Binder design against a TonB C-terminal domain

The target was a TonB C-terminal domain-containing protein from an Oxalobacteraceae bacterium, possibly a single domain of the full protein. Its site lay along a β-strand and the neighbouring strands, helices and loops. The binder was a 64-residue minibinder.

Target sequence: MFGSVDQDIGVTMYIDSWRQKVERNGNMNYRPSAPDGAREDPVVTVSIRSDGSVEEIAIVRSSGLPEIDNAVRRIVGLYARYGAFPPDLARRYDVIEIRRIWRFDDKLRIREEMR

Starting binder sequence: EEIEADFETLEEVRRRLPPNAIMLRSKEPGVVIIIPDEYEDEDGPRRRREIRIHAPYRPERRRR

Predicted complex (target, then binder):
Amino acid sequence: MFGSVDQDIGVTMYIDSWRQKVERNGNMNYRPSAPDGAREDPVVTVSIRSDGSVEEIAIVRSSGLPEIDNAVRRIVGLYARYGAFPPDLARRYDVIEIRRIWRFDDKLRIREEMR
Amino acid sequence: EEIEADFETLEEVRRRLPPNAIMLRSKEPGVVIIIPDEYEDEDGPRRRREIRIHAPYRPERRRR
Repeated sequence: MFGSVDQDIGVTMYIDSWRQKVERNGNMNYRPSAPDGAREDPVVTVSIRSDGSVEEIAIVRSSGLPEIDNAVRRIVGLYARYGAFPPDLARRYDVIEIRRIWRFDDKLRIREEMR
Repeated sequence: EEIEADFETLEEVRRRLPPNAIMLRSKEPGVVIIIPDEYEDEDGPRRRREIRIHAPYRPERRRR
């Protein structure tokens, strides 16, 4: 079902671009060893303003390991900005809150799906 | 599908959002929340459904 395809496409493309930057950053600059005790993938909300700056980083569900939760904050914080919204999005929205599951296996993967 | 809410309802919704939700704060009054549907079909979890929730946007209230 594609009710608002043009609007959804713009949002989806921004989120995918953000995801690719985060995954690249995490894999180049920080990759924790396969954590033996991690039983939960953290759920993280990153709030991004229309100019691409980060408004907030909220770990909604902790991994149970401070090392992983701290890595999330470092990876997001390595960029000063993630890219401004395209003009059509910037006219309509001031902030996008992206809530995703962060999986740290052999590399960082940002996932939409739960189980 | 679109739903109208006030700020108290929005905070309750935000507290219950699934771990794959997207929230967009509108320049016009309101907030748009996109919640992918995690319903699984025969071939796995490929179904996506948008639930849009519109709430009046108010900047943080200042007490006087």

All structures and binding effects described here were computed, and none was measured.

In the starting model, the binder's second strand paired with the target's, with backbone hydrogen bonds from binder Met23 and Arg25 to the stretch from target Asp94 to Glu97. Binder Ile22 and Leu24 covered hydrophobic residues, including target Val11 and Ile96. Each candidate carried substitutions in the binder and was compared with the working design, the best one up to that point.

The first candidate was Arg25→Ile/Arg48→Leu. Its predicted binding was on par with that of the starting design. On the pairing strand, Ile25 gave up the salt bridge to target Glu55 but kept the backbone bonds to target Asp94 and Val95 and the packing against Val95. Leu48, on the fourth strand, only grazed target Asp8. The salt bridge appeared dispensable, although the paired changes could have offset each other. Neither was kept.

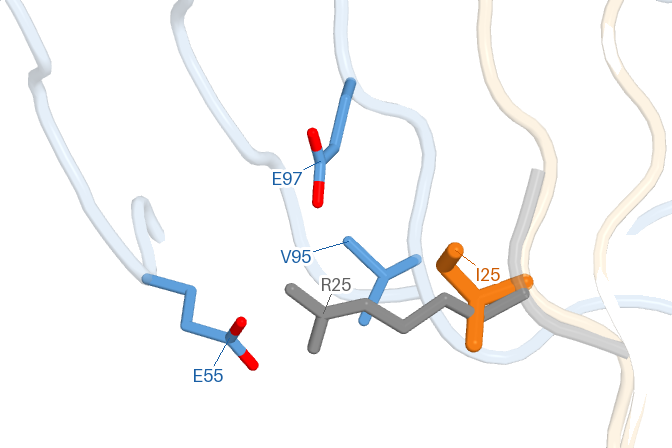
Arg25→Ile beside target Glu55, Val95 and Glu97, with the old side chain gray, the new one orange and target residues blue. Only one of the repeated predictions is pictured each time, with dashes for its possible hydrogen bonds; the text follows the consensus of the predictions, so the two can differ.

Arg14→Asn/Leu24→Met was expected to weaken the complex. No reliable pose emerged. Arg14, in the binder's first helix, had formed a salt bridge with target Glu97, which neutral asparagine could not reproduce. Leu24 had rested against target Val11, Tyr93 and Ile96, where the more flexible methionine might fit less snugly. Either change could have been responsible, and both were dropped.

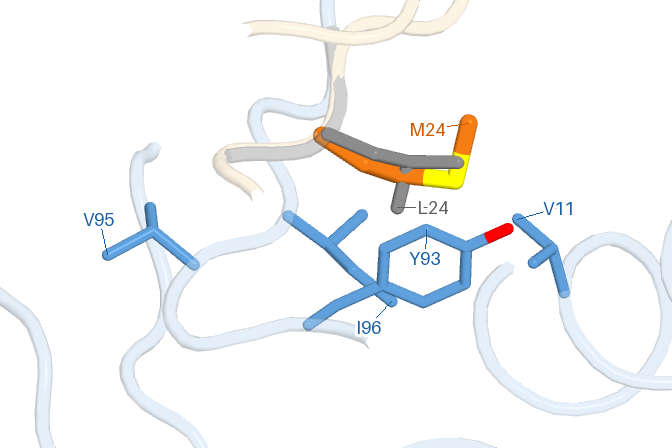
Leu24→Met with target Val11, Tyr93, Val95 and Ile96.

For Glu50→Ser, the predicted verdict was beneficial. Glu50, on the fourth strand, had placed a negative charge near target Asp8. The small, neutral serine hardly reached that residue, so relief of repulsion was the likely explanation. Binder Ser26 also gained packing against target Tyr93. This candidate became the working design.

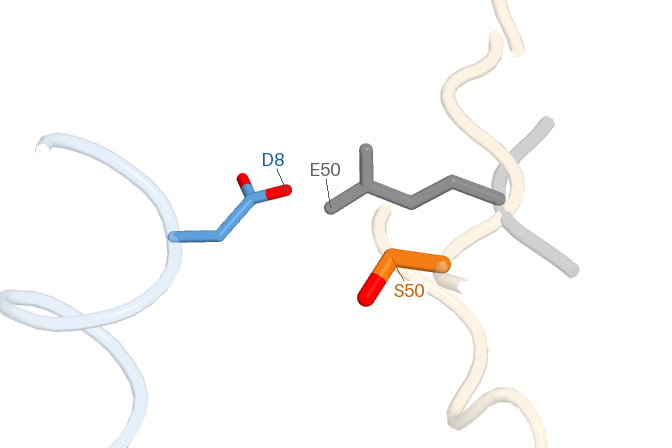
Glu50→Ser near target Asp8.

Binding after Leu17→Phe/Arg25→Asn was predicted to be far worse than that of the working design. The complex could not be modelled with confidence. Leu17, in the loop before the pairing strand, had packed against target Arg99 and hydrogen-bonded to it through its own backbone. Phenylalanine may have been too bulky there, while asparagine, which is poorly suited to strands, may have loosened the pairing with target Asp94 and Val95. The pair was discarded without the effects being separated.

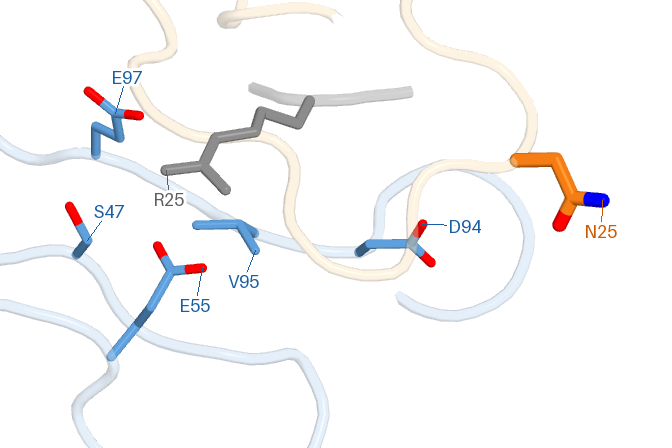
Arg25→Asn, laid onto the earlier design's pose, with target Ser47, Glu55, Asp94, Val95 and Glu97.

Ser50→Val was expected to weaken the complex. Serine had lightly brushed target Asp8, whereas valine made no consistent contact. Elsewhere, binder Arg52 lost a salt bridge to Asp8 and binder Ile22 lost its packing on target Ile98. Removing the charge was apparently not the whole story at position 50, and a small polar group seemed to suit these acidic surroundings better than a branched hydrophobic one. Ser50 stayed.

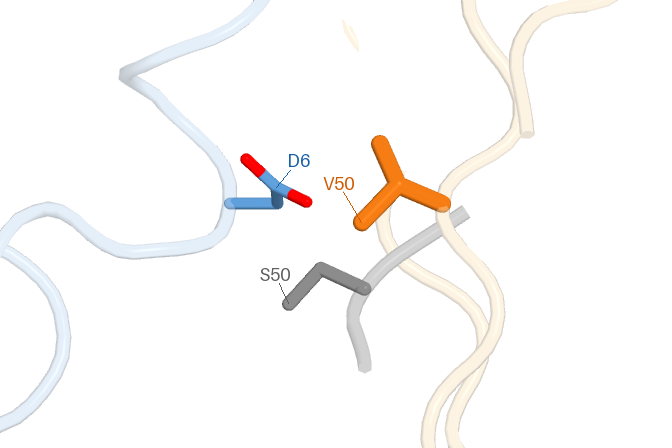
Ser50→Val near target Asp6, with the old binder laid onto the new pose.

Arg25→Val/Glu38→Lys was assessed as beneficial to predicted binding. Val25 lost the salt bridges that arginine had made in the working design to target Glu55 and Glu97, but preserved the strand pairing and the contact with target Val95. On the third strand, Glu38 had sat near target Glu112 and Glu113, and lysine replaced that repulsion with a salt bridge to Glu112. The pose shifted: binder Tyr57 gained a hydrogen bond to target Glu55, while binder Ile22 and Ser26 lost some packing. Either substitution could have contributed, and both entered the working design.

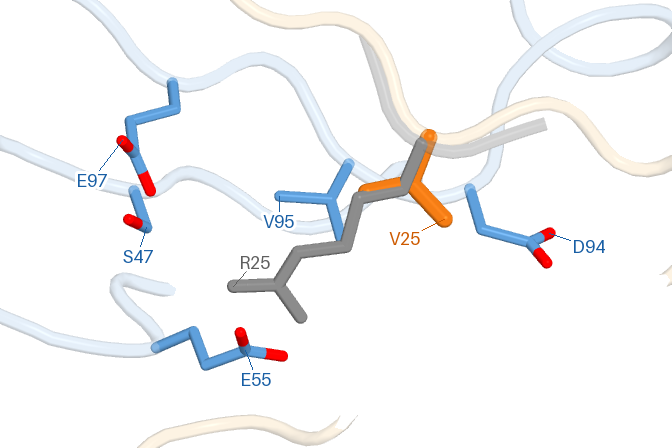
Arg25→Val with target Ser47, Glu55, Asp94, Val95 and Glu97.

Modelled binding after Leu17→Ile/Ser26→Leu fell below that of the working design. Ile17 kept both the backbone bond and the packing with target Arg99. At the end of the pairing strand, Leu26 packed against target Tyr93, which serine had only skimmed. These contacts did not explain the decline, and the candidate was set aside.

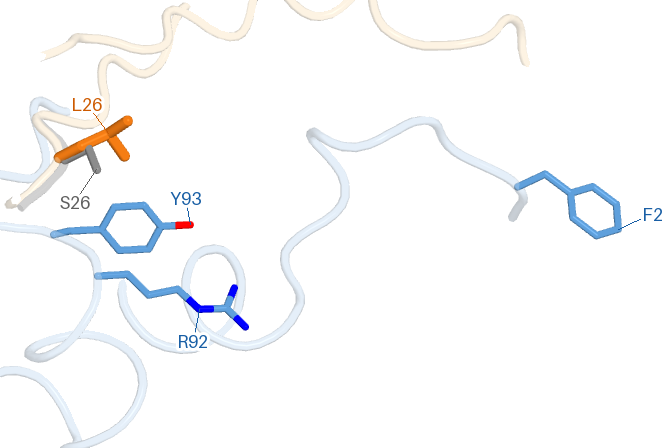
Ser26→Leu with target Phe2, Arg92 and Tyr93.

The reversion Val25→Arg was expected to weaken the complex. Arginine recovered its salt bridges to target Glu55 and Glu97 and kept the backbone pairing. However, the pose moved, binder Tyr57 lost its hydrogen bond to Glu55, and binder Pro19 came away from target Ile101. This single change showed that valine was favored in this background. Its strand-forming preference and compact shape may have mattered more than exposed salt bridges, and arginine may also have competed with Tyr57 for Glu55. Val25 was retained.

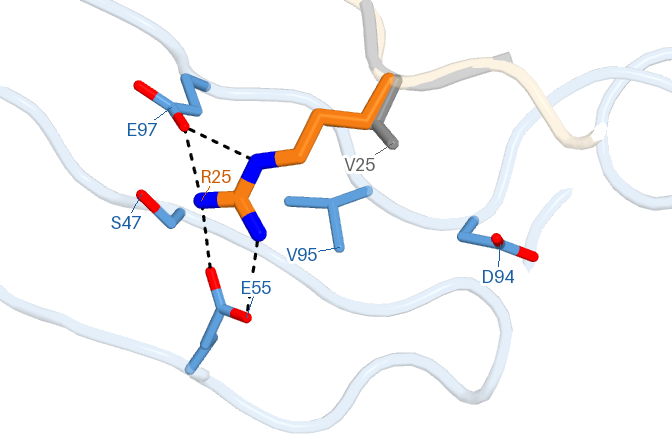
Val25→Arg with target Ser47, Glu55, Asp94, Val95 and Glu97.

For Leu17→Val/Pro19→Lys, the computed verdict was strongly detrimental. Val17 still engaged target Arg99, and Lys19 still lay against target Val43, Ile101 and Met114, as proline had. Lysine, though, brought a positive charge near target Arg61. Binder Asn20 rearranged its contacts, and binder Tyr57 lost its hydrogen bond to target Glu55. Repulsion and a less rigid loop were plausible causes, but a cost from Val17 could not be excluded. Both were dropped.

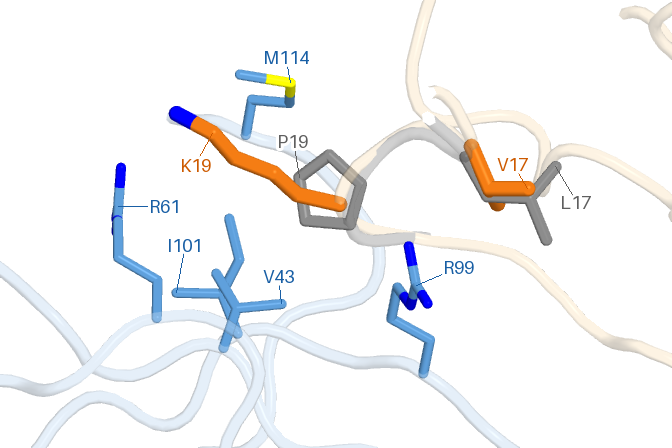
Pro19→Lys and Leu17→Val with target Val43, Arg61, Arg99, Ile101 and Met114.

Binding after Leu17→Asp was predicted to be much poorer than that of the working design. No dependable pose was found, even though an acid might seem a natural partner for target Arg99. Leucine had supplied packing and a backbone hydrogen bond, so its hydrophobic side chain probably helped hold the loop in place against the arginine. Leu17 stayed.

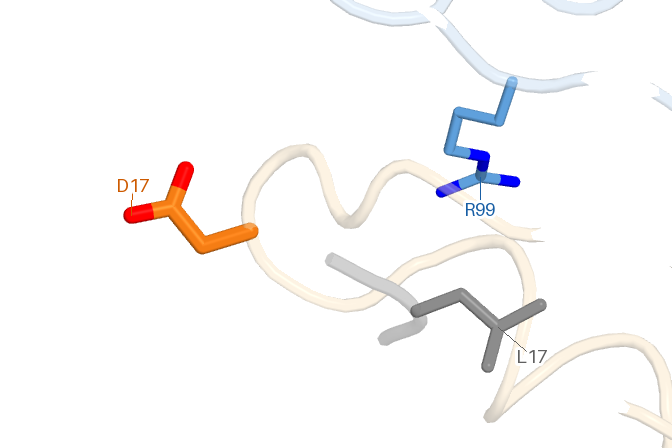
Leu17→Asp, laid onto the earlier design's pose, beside target Arg99.

Arg48→Glu was expected to leave the complex essentially unchanged. Arginine had just reached target Asp6, and glutamate just reached target Val5. Binder Tyr57 added some packing on target Glu55, without evident benefit. Tolerance of a charge reversal suggested that position 48 was peripheral. The working design kept its arginine.

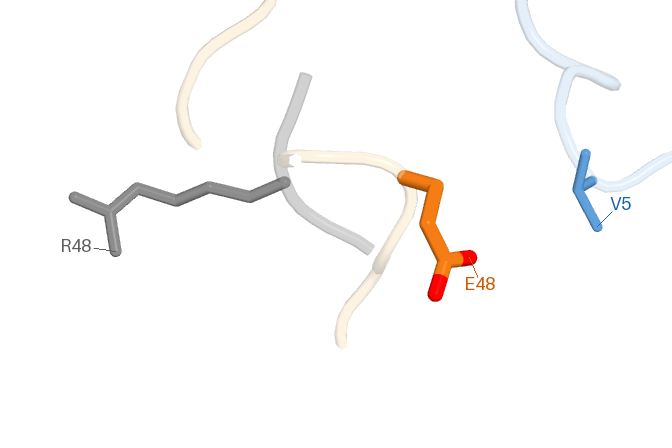
Arg48→Glu near target Val5, with the old binder laid onto the new pose.

Pro19→Asn/Lys27→Leu was assessed as detrimental to predicted binding. Asn19 retained proline's packing partners and added hydrogen bonds to the backbone of target Arg100 and Met114. Lys27, just past the pairing strand, had lain along target Ala90 to Tyr93, with a backbone bond to Arg92 and a salt bridge to Asp94. Leu27 engaged only Asp94, without the salt bridge, and the pose shifted. The new hydrogen bonds perhaps could not offset the loss of lysine's contacts or of proline's rigidity. Neither change was kept.

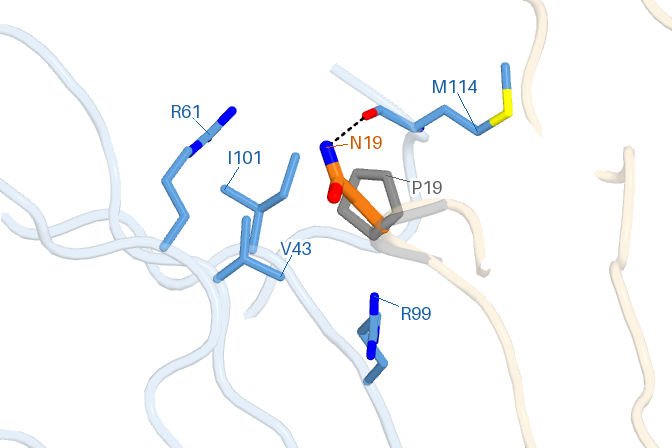
Pro19→Asn with target Val43, Arg61, Arg99, Ile101 and Met114.

Computed binding after Ser26→Trp/Lys27→Ile was far below that of the working design. The binder could not be placed reliably. Tryptophan put a large ring where serine had only brushed target Arg92, Tyr93 and Asp94, and isoleucine lacked lysine's reach and its charge for pairing with Asp94. Crowding, loss of that anchor, or both could have been the cause. The pair was discarded.

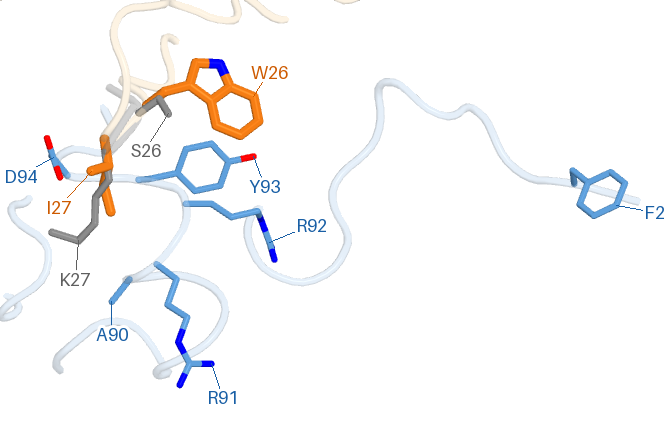
Lys27→Ile and Ser26→Trp with target Phe2 and Ala90 through Asp94.

Glu11→Met/Pro36→Tyr was expected to strengthen the complex greatly. Neither position, in the first helix and third strand respectively, made consistent contact with the target before or after. Nearby, binder Arg14 gained packing on target Glu97 and the backbone of binder Arg15 bonded to target Arg99, although binder Asp37 came close to the like-charged target Glu112. The effect was presumably indirect: methionine suits a helix, and tyrosine restores a backbone NH that proline denies a strand. Their shares were unresolved, and both were carried forward.

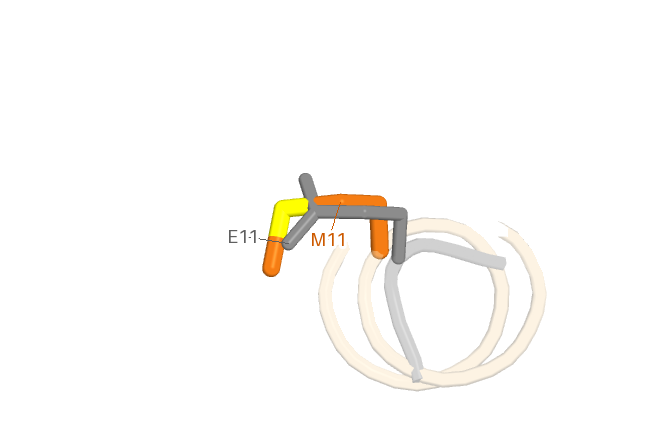
Glu11→Met, with no target residue close enough to be drawn.

For Glu42→Pro/Arg58→Glu, the predicted verdict was beneficial. Both lay in loops and had made no lasting contact with the target. Afterwards, Pro42 just grazed target Arg115, and Glu58 remained out of contact. Binder Tyr57 gained packing on target Glu55, and binder Arg62 formed a salt bridge with Glu55 and packed on target Glu56. Altered loop conformations may have brought this about, though neither substitution could be credited alone. Both joined the working design.

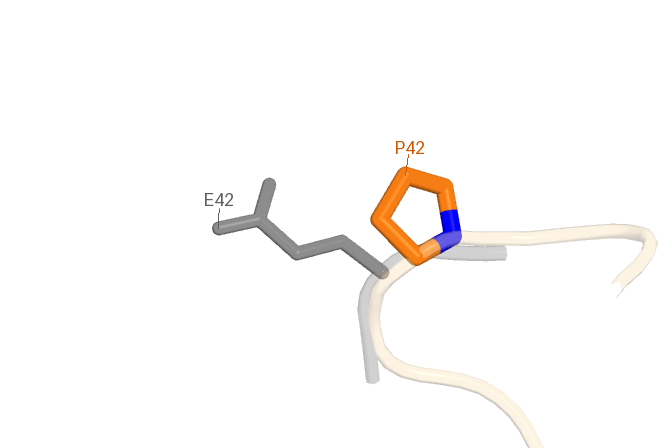
Glu42→Pro, with no target residue near enough to be shown.

Binding after Phe7→Tyr/Val25→Arg was predicted to be worse than that of the working design. Position 7, in the first helix, made no steady contact with either side chain. Arg25 regained a salt bridge to target Glu55, while binder Tyr57 lost both its hydrogen bond and its packing there, and binder Lys27 lost contact with target Ala90. This echoed the earlier reversion, although Tyr7 could also have contributed. Neither was kept.

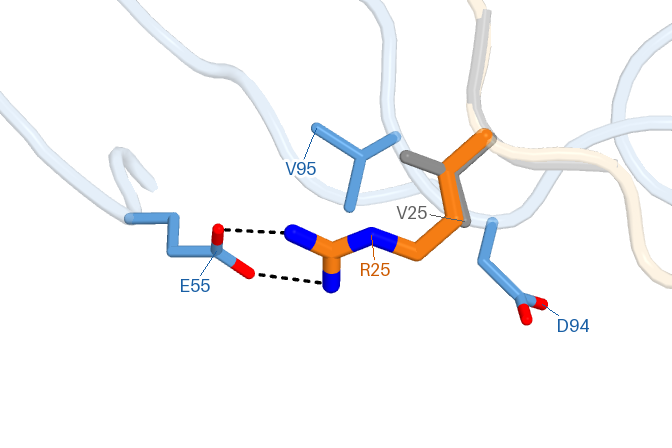
Val25→Arg with target Glu55, Asp94 and Val95.

The best design overall therefore carried Glu11→Met/Arg25→Val/Pro36→Tyr/Glu38→Lys/Glu42→Pro/Glu50→Ser/Arg58→Glu. Its predicted binding was far better than that of the starting design, and its interface was modelled with confidence.

Final binder sequence: EEIEADFETLMEVRRRLPPNAIMLVSKEPGVVIIIYDKYEDPDGPRRRRSIRIHAPYEPERRRR

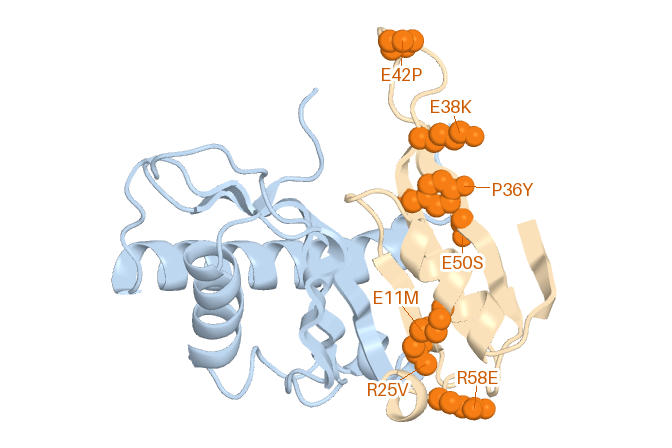
The whole final complex, with the target pale blue, the binder pale orange and the side chains that differ from the start as orange spheres.

For this target, the predictions favored a binder strand paired with the target's Asp94 to Arg99 segment. On that strand, hydrophobic binder Ile22 and Leu24 covered target Val11, Ile15, Tyr93 and Ile96, and compact Val25 lay against target Val95. The favored flanking residues were binder Leu17 against target Arg99, rigid Pro19 against target Val43 and Ile101, small Ser26, and long, positive Lys27 reaching target Asp94. The evidence for positions 19, 24, 26 and 27 came only from paired substitutions.

Around this core, the favored design met target acids with basic or hydrogen-bonding side chains: binder Arg14 at Glu97, Tyr57 and Arg62 at Glu55, Arg46 at Glu112 and Tyr39 at Glu113. Binder Lys38 was carried along, but its salt bridge was absent from the final model. Serine was preferred at binder position 50, and helix- and strand-friendly residues away from the interface accompanied a large predicted gain. The predictions disfavored aspartate at binder position 17, glutamate or valine at 50, and arginine in place of valine at 25 despite its salt bridges. More tentatively, they argued against bulk at 26, a positive charge at 19 and replacement of Lys27 with a hydrophobic residue.